Engineer: What surface of the target does the binder cover?

Analyst: A mostly helical face, with nonpolar patches flanked by glutamates, on H/ACA ribonucleoprotein complex subunit 2-like protein isoform X1 from Copidosoma floridanum. None of these binders has been made or tested; structures and outcomes alike are computed.

Engineer: The target sequence is MVEETKVKMELDHDTQDNLDRSIVKETSHEEKLLIANAIAQPMAPKKLAKKIYKCVKRASKNKGCLRNGLKDVQKHIRKGETGIVVFAGDVNPIEIMCHLPVVCENKNIPYCYTPSRQDIGAALGVKRGSLMVLIKKHSDYKDLYEEIKSAMEVLSSPL

The starting minibinder, 82 residues long, is SEEREKEVYLRVFKKRIKSLRRVKKIIKDPKKFDEFSDEILKGFHKYVKSELILDELEELSKKVDSFSSYIVKKFIKIIKSQ

Backbone model:
Amino acid sequence: MVEETKVKMELDHDTQDNLDRSIVKETSHEEKLLIANAIAQPMAPKKLAKKIYKCVKRASKNKGCLRNGLKDVQKHIRKGETGIVVFAGDVNPIEIMCHLPVVCENKNIPYCYTPSRQDIGAALGVKRGSLMVLIKKHSDYKDLYEEIKSAMEVLSSPL
Amino acid sequence: SEEREKEVYLRVFKKRIKSLRRVKKIIKDPKKFDEFSDEILKGFHKYVKSELILDELEELSKKVDSFSSYIVKKFIKIIKSQ
């Protein structure tokens, strides 16, 4: 009885929970991010992500050049709008976005993920973050747009 | 066209297998991994006409490594259970 209780206490939530609380909080947060990023492929490298955020910011200042949000982007793609698409790579639960690359691929729209919904949102000037944006081509940022588009196409290449 | 849709569905599904392989390295508990992968596959089936590629999925399950085959068979089961 005592030895069984002692073994159970060594494996019990209380002892394991104290050690796991300090480690698991950090590991669980990092683990959730790693899981989301593992699903969010292709992921833009750091340099490309920075260019994407610059392009989002410029597109947001030009009316009609940026679509934001899961419903709005899908609606406009369905209507025939094209461009490049950026997904947030830290969405929880990520399964709500797992089919969205199909939408882009059906219409030959280049796409990739960036690490943080908050960084996409910051580029737009919104506090909540953003899960998905469509960036339409415009003369104000044409060179940047084409650079990003070419990079996205390389990321999606099957090689 | 239907042929294009099938091609796209298969290509995206194969990317999900690759992604789930990465997740397997993160979620060590087999039970938790199965719960997570089931949710991913159910989410994919919810928004994609996956039944269109059942024949291709059956063939794929015979041609791939054991992990990929396991994921493909899970997906087939989900599609057939509606």

Each step mutates the parent sequence, the best binder so far. Would Ser1 to Asn with Ile26 to Lys improve it?

Analyst: Probably not; predicted binding is worse. Ile26, in the binder's first helix, rests against the target's Glu31, Leu34 and Ile35, while lysine keeps only Leu34. That loss may outweigh a new salt bridge from binder Lys32 to target Glu31. Position 1 makes no steady contact either way.

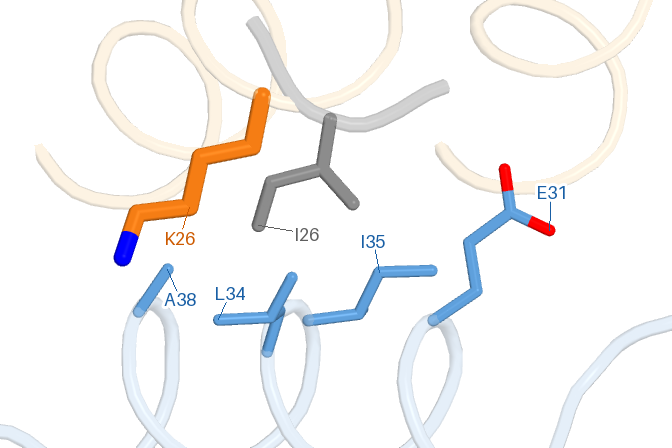
Ile26 to Lys near target Glu31, Leu34, Ile35 and Ala38, with the old side chain gray, the new one orange and target residues blue. Only one of the repeated predictions is pictured each time, with dashes for its possible hydrogen bonds; a bond that most other predictions lack is treated as absent in the text.

Engineer: Would Tyr9 to Arg with Val12 to Ile bind better or worse?

Analyst: Worse, by prediction. Both original residues touch the target's Val102. Ile12 adds target Pro101 and Glu105, but Arg9 loses steady contact, so giving up the aromatic ring may be the cost.

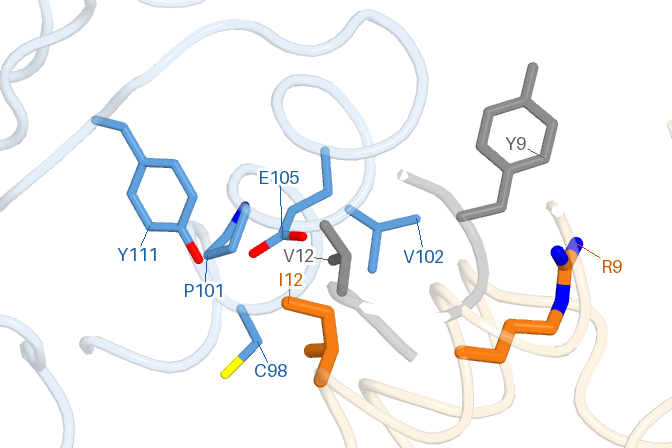
Val12 to Ile and Tyr9 to Arg near target Pro101, Val102 and Glu105.

Engineer: How does Glu39 to Asp with Tyr47 to Asp rate?

Analyst: Neutral, most likely, so the parent stays. Both sit in the binder's second helix. Asp39 still puts a negative charge beside the target's Glu95, and Asp47 touches target His99 as tyrosine does.

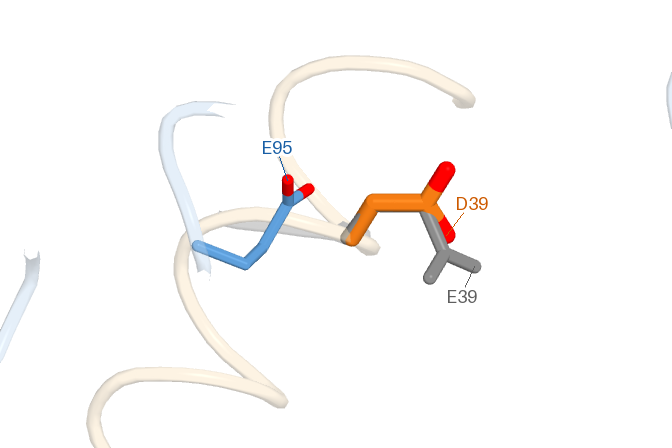
Glu39 to Asp beside target Glu95, with the old binder overlaid on the new pose.

Engineer: Which way does Ser19 to Thr with Tyr47 to Phe shift affinity?

Analyst: Downward, as predicted. Ser19 hydrogen-bonds to the backbone of target Ala38 and touches target Ile39, while Tyr47 meets target His99. The variant cannot be placed reliably, so contacts don't show which mutation matters.

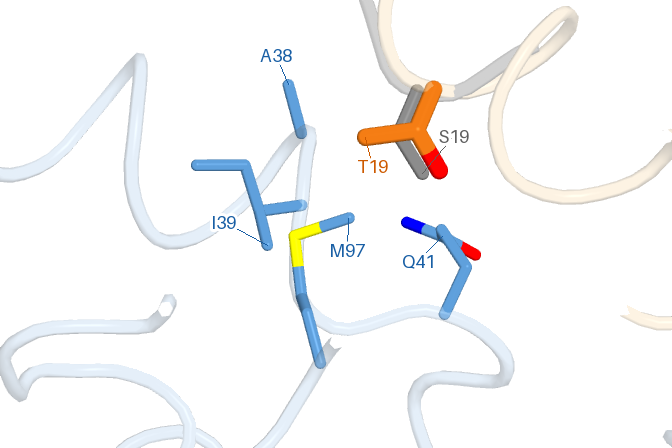
Ser19 to Thr near target Ala38, Ile39 and Gln41.

Engineer: Is Arg4 to His with Glu39 to Arg a poorer binder?

Analyst: No, it is predicted to be better, and becomes the parent. Arg39 turns repulsion from the target's Glu95 into a salt bridge. At position 4, hydrogen bonds to target Asn108 and the Glu105 backbone give way to one with the Asn106 backbone. The charge reversal is the plausible reason, though neither mutation appears alone.

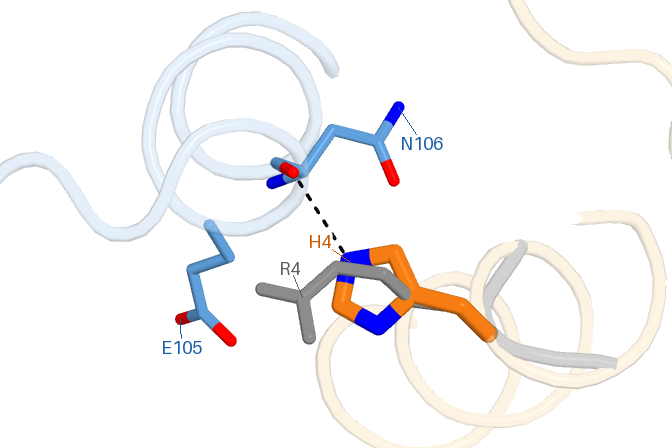
Arg4 to His near target Glu105 and Asn106, with the old binder overlaid on the new pose.

Engineer: Would Phe36 to Tyr help?

Analyst: Probably not; it looks worse. Phe36, in the second helix, lies against the target's Ile35 and Ile39, and tyrosine keeps only Ile35. The added hydroxyl seems to fit this greasy patch poorly.

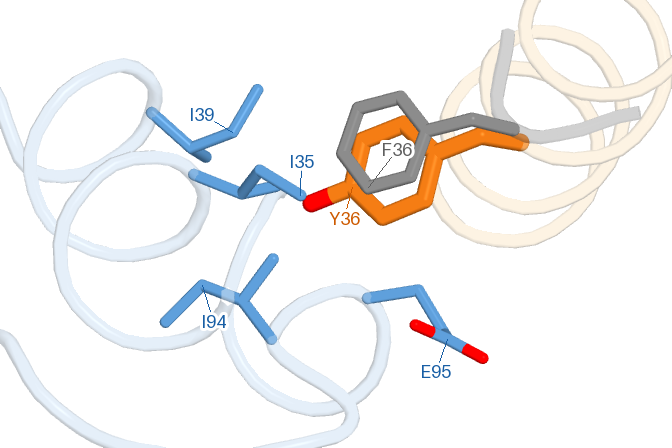
Phe36 to Tyr near target Ile35, Ile39, Ile94 and Glu95.

Engineer: Is Arg11 to Gln with Phe36 to Tyr better or worse than the parent?

Analyst: Far worse in the prediction, with no dependable binding arrangement. Arg11 forms a salt bridge with the target's Glu105, which neutral glutamine cannot. Since Tyr36 alone costs less, losing that charge probably adds to the damage.

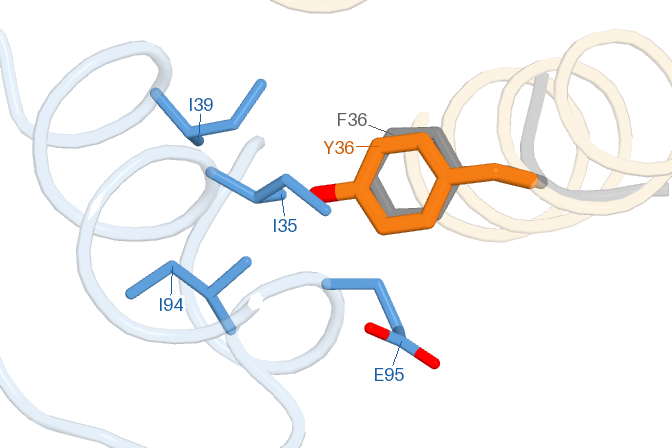
Phe36 to Tyr beside target Ile35, Ile39, Ile94 and Glu95.

Engineer: How would you rate Arg16 to Phe with Ser19 to Pro?

Analyst: Beneficial, most likely, and both carry forward. Phe16 gives up arginine's hydrogen bond to the backbone of target Cys98 but still leans on that residue. Pro19, like serine, touches target Ile39. Nonpolar side chains may suit this stretch, although proline often strains a helix and the credit cannot be divided.

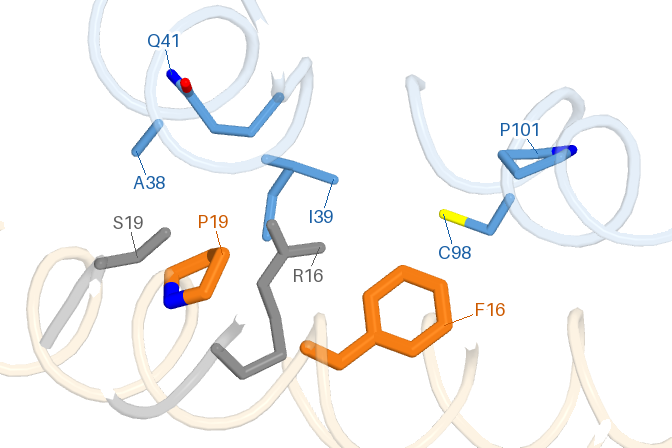
Arg16 to Phe and Ser19 to Pro near target Ala38, Ile39, Cys98 and Pro101.

Engineer: Where does Lys15 to Glu with Phe16 to Asn move affinity?

Analyst: Sharply downward, by prediction, leaving the binder's placement uncertain. Lys15 pairs with the target's Glu105 and hydrogen-bonds to its Tyr111. Glutamate would face a like charge, and asparagine removes the ring from target Cys98; either could hurt.

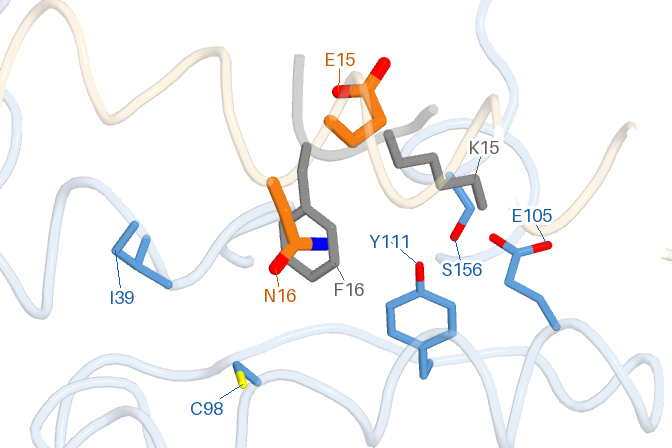
Lys15 to Glu and Phe16 to Asn near target Cys98, Glu105 and Tyr111.

Engineer: Does Lys25 to Glu make a poorer binder?

Analyst: No, a better one in the prediction, and it becomes the parent. Neither side chain at this first-helix position touches the target steadily, so contacts don't explain the gain.

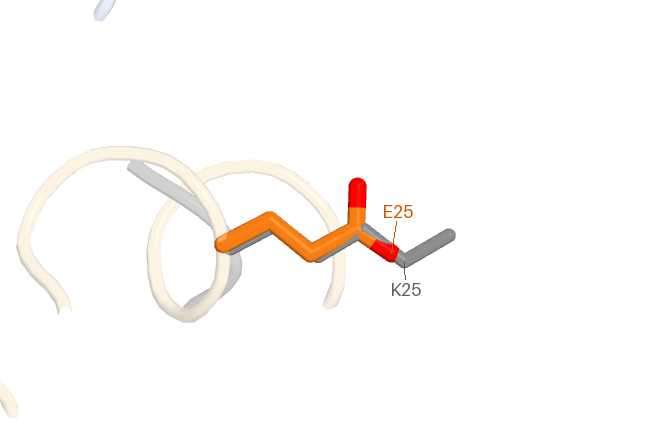
Lys25 to Glu, with no target residue close enough to draw.

Engineer: Would Val12 to Glu with Pro19 to Thr improve binding?

Analyst: Probably not; it looks far worse, and no trustworthy pose emerges. In the parent, Val12 nestles against the target's Pro101, Val102 and Glu105, where glutamate would crowd a charge beside nonpolar groups and another acid. Threonine also replaces the proline resting on target Ile39.

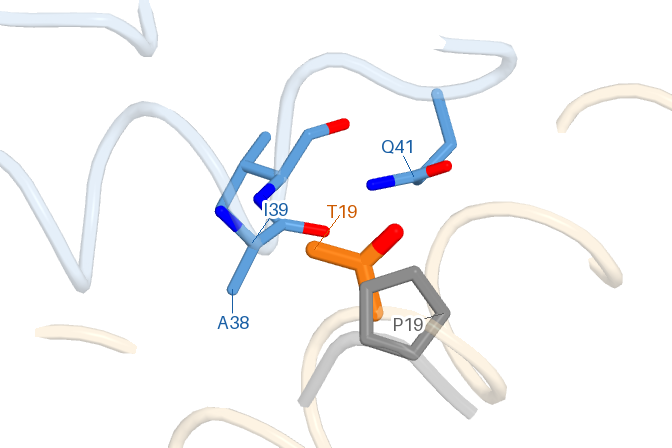
Pro19 to Thr near target Ala38, Ile39 and Gln41, with the variant overlaid on the earlier pose.

Engineer: Would Val12 to Ile with Arg22 to Gln bind better or worse?

Analyst: Much worse, as modelled. Ile12 loses target Pro101, while position 22 only grazes target Ala38 either way. Binder Val23 also loses target Ile39, and binder Arg39 its close packing with target Glu95. The larger side chain may unsettle the fit, but Ile12 never appears alone.

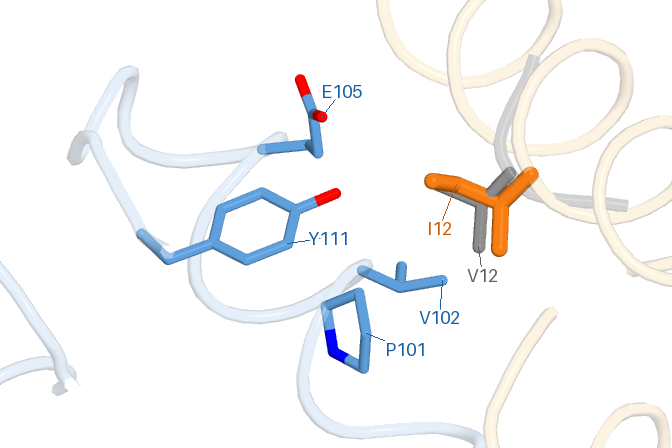
Val12 to Ile near target Pro101, Val102, Glu105 and Tyr111.

Engineer: How does Arg39 to His with Tyr47 to Asp rate?

Analyst: Very harmful, most likely. His39 still touches the target's Glu95 but loses the salt bridge, while Asp47 keeps target His99 and adds a hydrogen bond to it. Asp47 is also part of an earlier neutral pair, which points toward the lost positive charge.

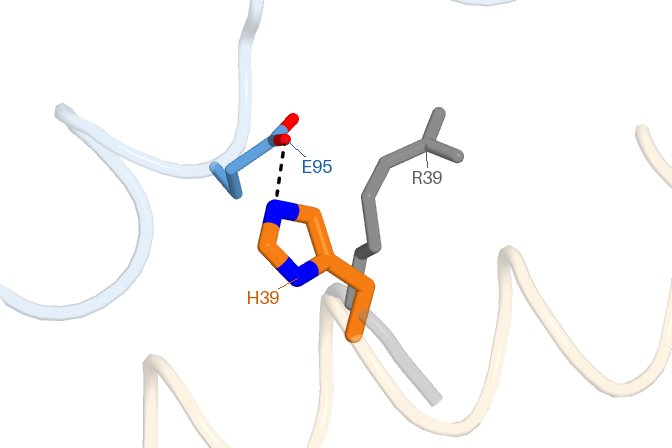
Arg39 to His beside target Glu95.

Engineer: Which way does Ile26 to Phe with Phe36 to Asn shift affinity?

Analyst: Neither; it is likely unchanged, and the parent stays. Phe26 keeps target Leu34 and Ile35 but drops Glu31, and Asn36 keeps only Ile35. Binder Val23 and Ile40 lose contacts too. In possible compensation, binder Phe16 reaches target Ile39, Phe44 reaches target Cys98, and Lys32 pairs with target Glu31.

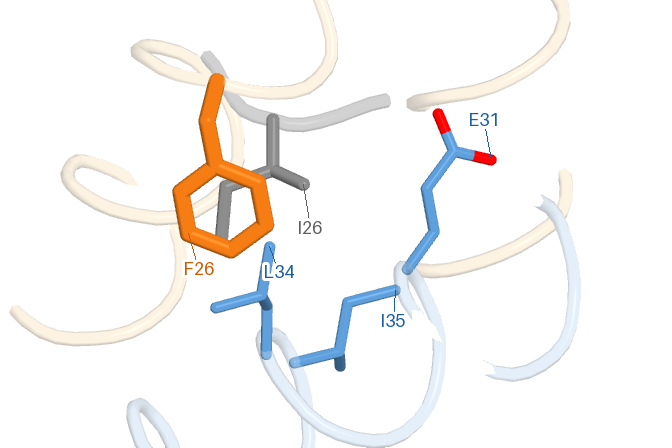
Ile26 to Phe near target Glu31, Leu34 and Ile35.

Engineer: Is Ile26 to Glu with Tyr47 to Arg a poorer binder?

Analyst: Yes, far poorer by prediction. Glu26 retains only target Leu34 and brings an acid near target Glu31, a likely mismatch. Arg47 keeps target His99 and hydrogen-bonds to the backbone of target Glu95, but this and some shifted packing nearby apparently cannot compensate.

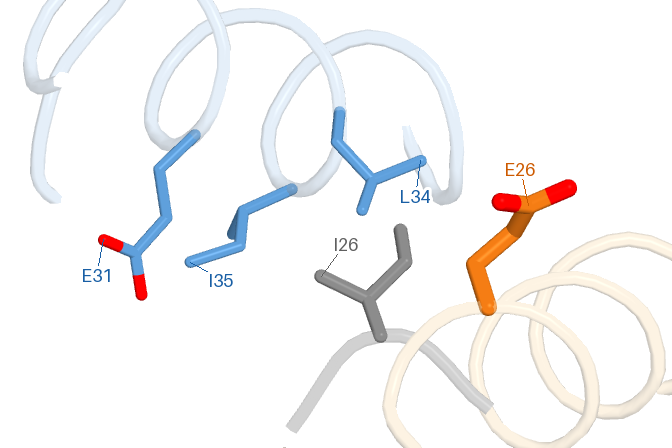
Ile26 to Glu near target Glu31, Leu34 and Ile35.

Engineer: Would Val12 to Thr with Ile26 to Lys make the binder better?

Analyst: Probably not; it looks far worse, with no convincing placement. Threonine puts a hydroxyl where valine meets target Pro101 and Val102, and lysine puts a charge by target Leu34 and Ile35. Both nonpolar anchors plausibly weaken together.

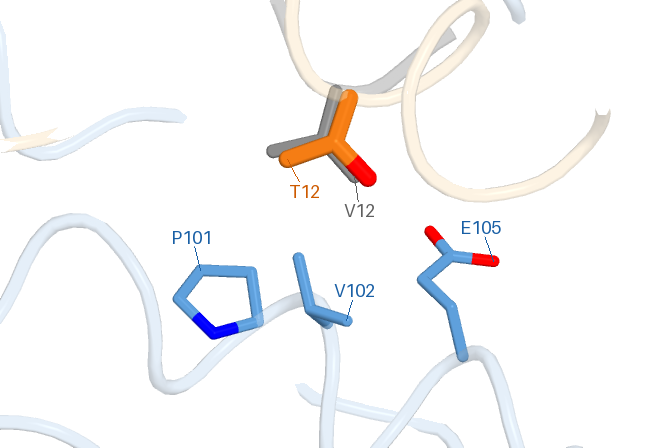
Val12 to Thr near target Pro101, Val102 and Glu105.

Engineer: Which design comes out best?

Analyst: The one carrying Arg4 to His, Arg16 to Phe, Ser19 to Pro, Lys25 to Glu and Glu39 to Arg. It is predicted to bind far better than the start, with a confidently modelled interface.

Its sequence is SEEHEKEVYLRVFKKFIKPLRRVKEIIKDPKKFDEFSDRILKGFHKYVKSELILDELEELSKKVDSFSSYIVKKFIKIIKSQ

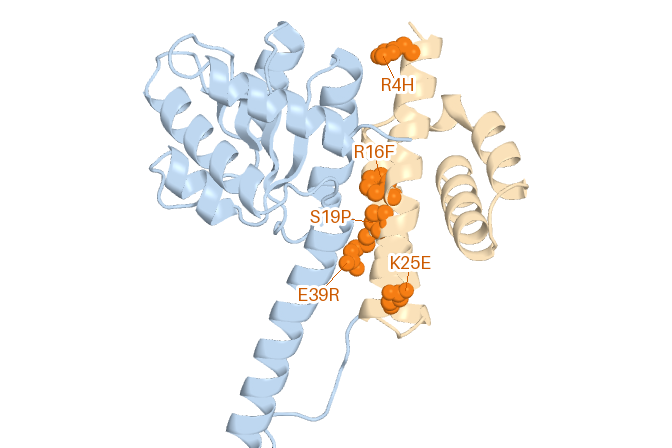
The whole final complex, with the target pale blue, the binder pale orange and side chains that differ from the start as orange spheres.

Engineer: So what does this target want from a binder?

Analyst: The predictions favor nonpolar contacts bordered by positive charge. Binder Val8, Tyr9, Val12 and Phe44 cover the target's Val102, and Phe16 and Ile40 meet its Cys98. Binder Pro19, Val23, Ile26 and Phe36 cover the patch around target Ile35 and Ile39. The target's Glu105 suits binder Arg11 and Lys15, and its Glu95 suits Arg39. Binder Glu25 is favored for reasons the contacts leave open.

The predictions argue against removing those positive charges, or giving the binder tyrosine at 36. Charged residues at 26, threonine at 19 and the replacements tried for Val12 also fare badly, though always alongside another mutation, so those warnings are less certain.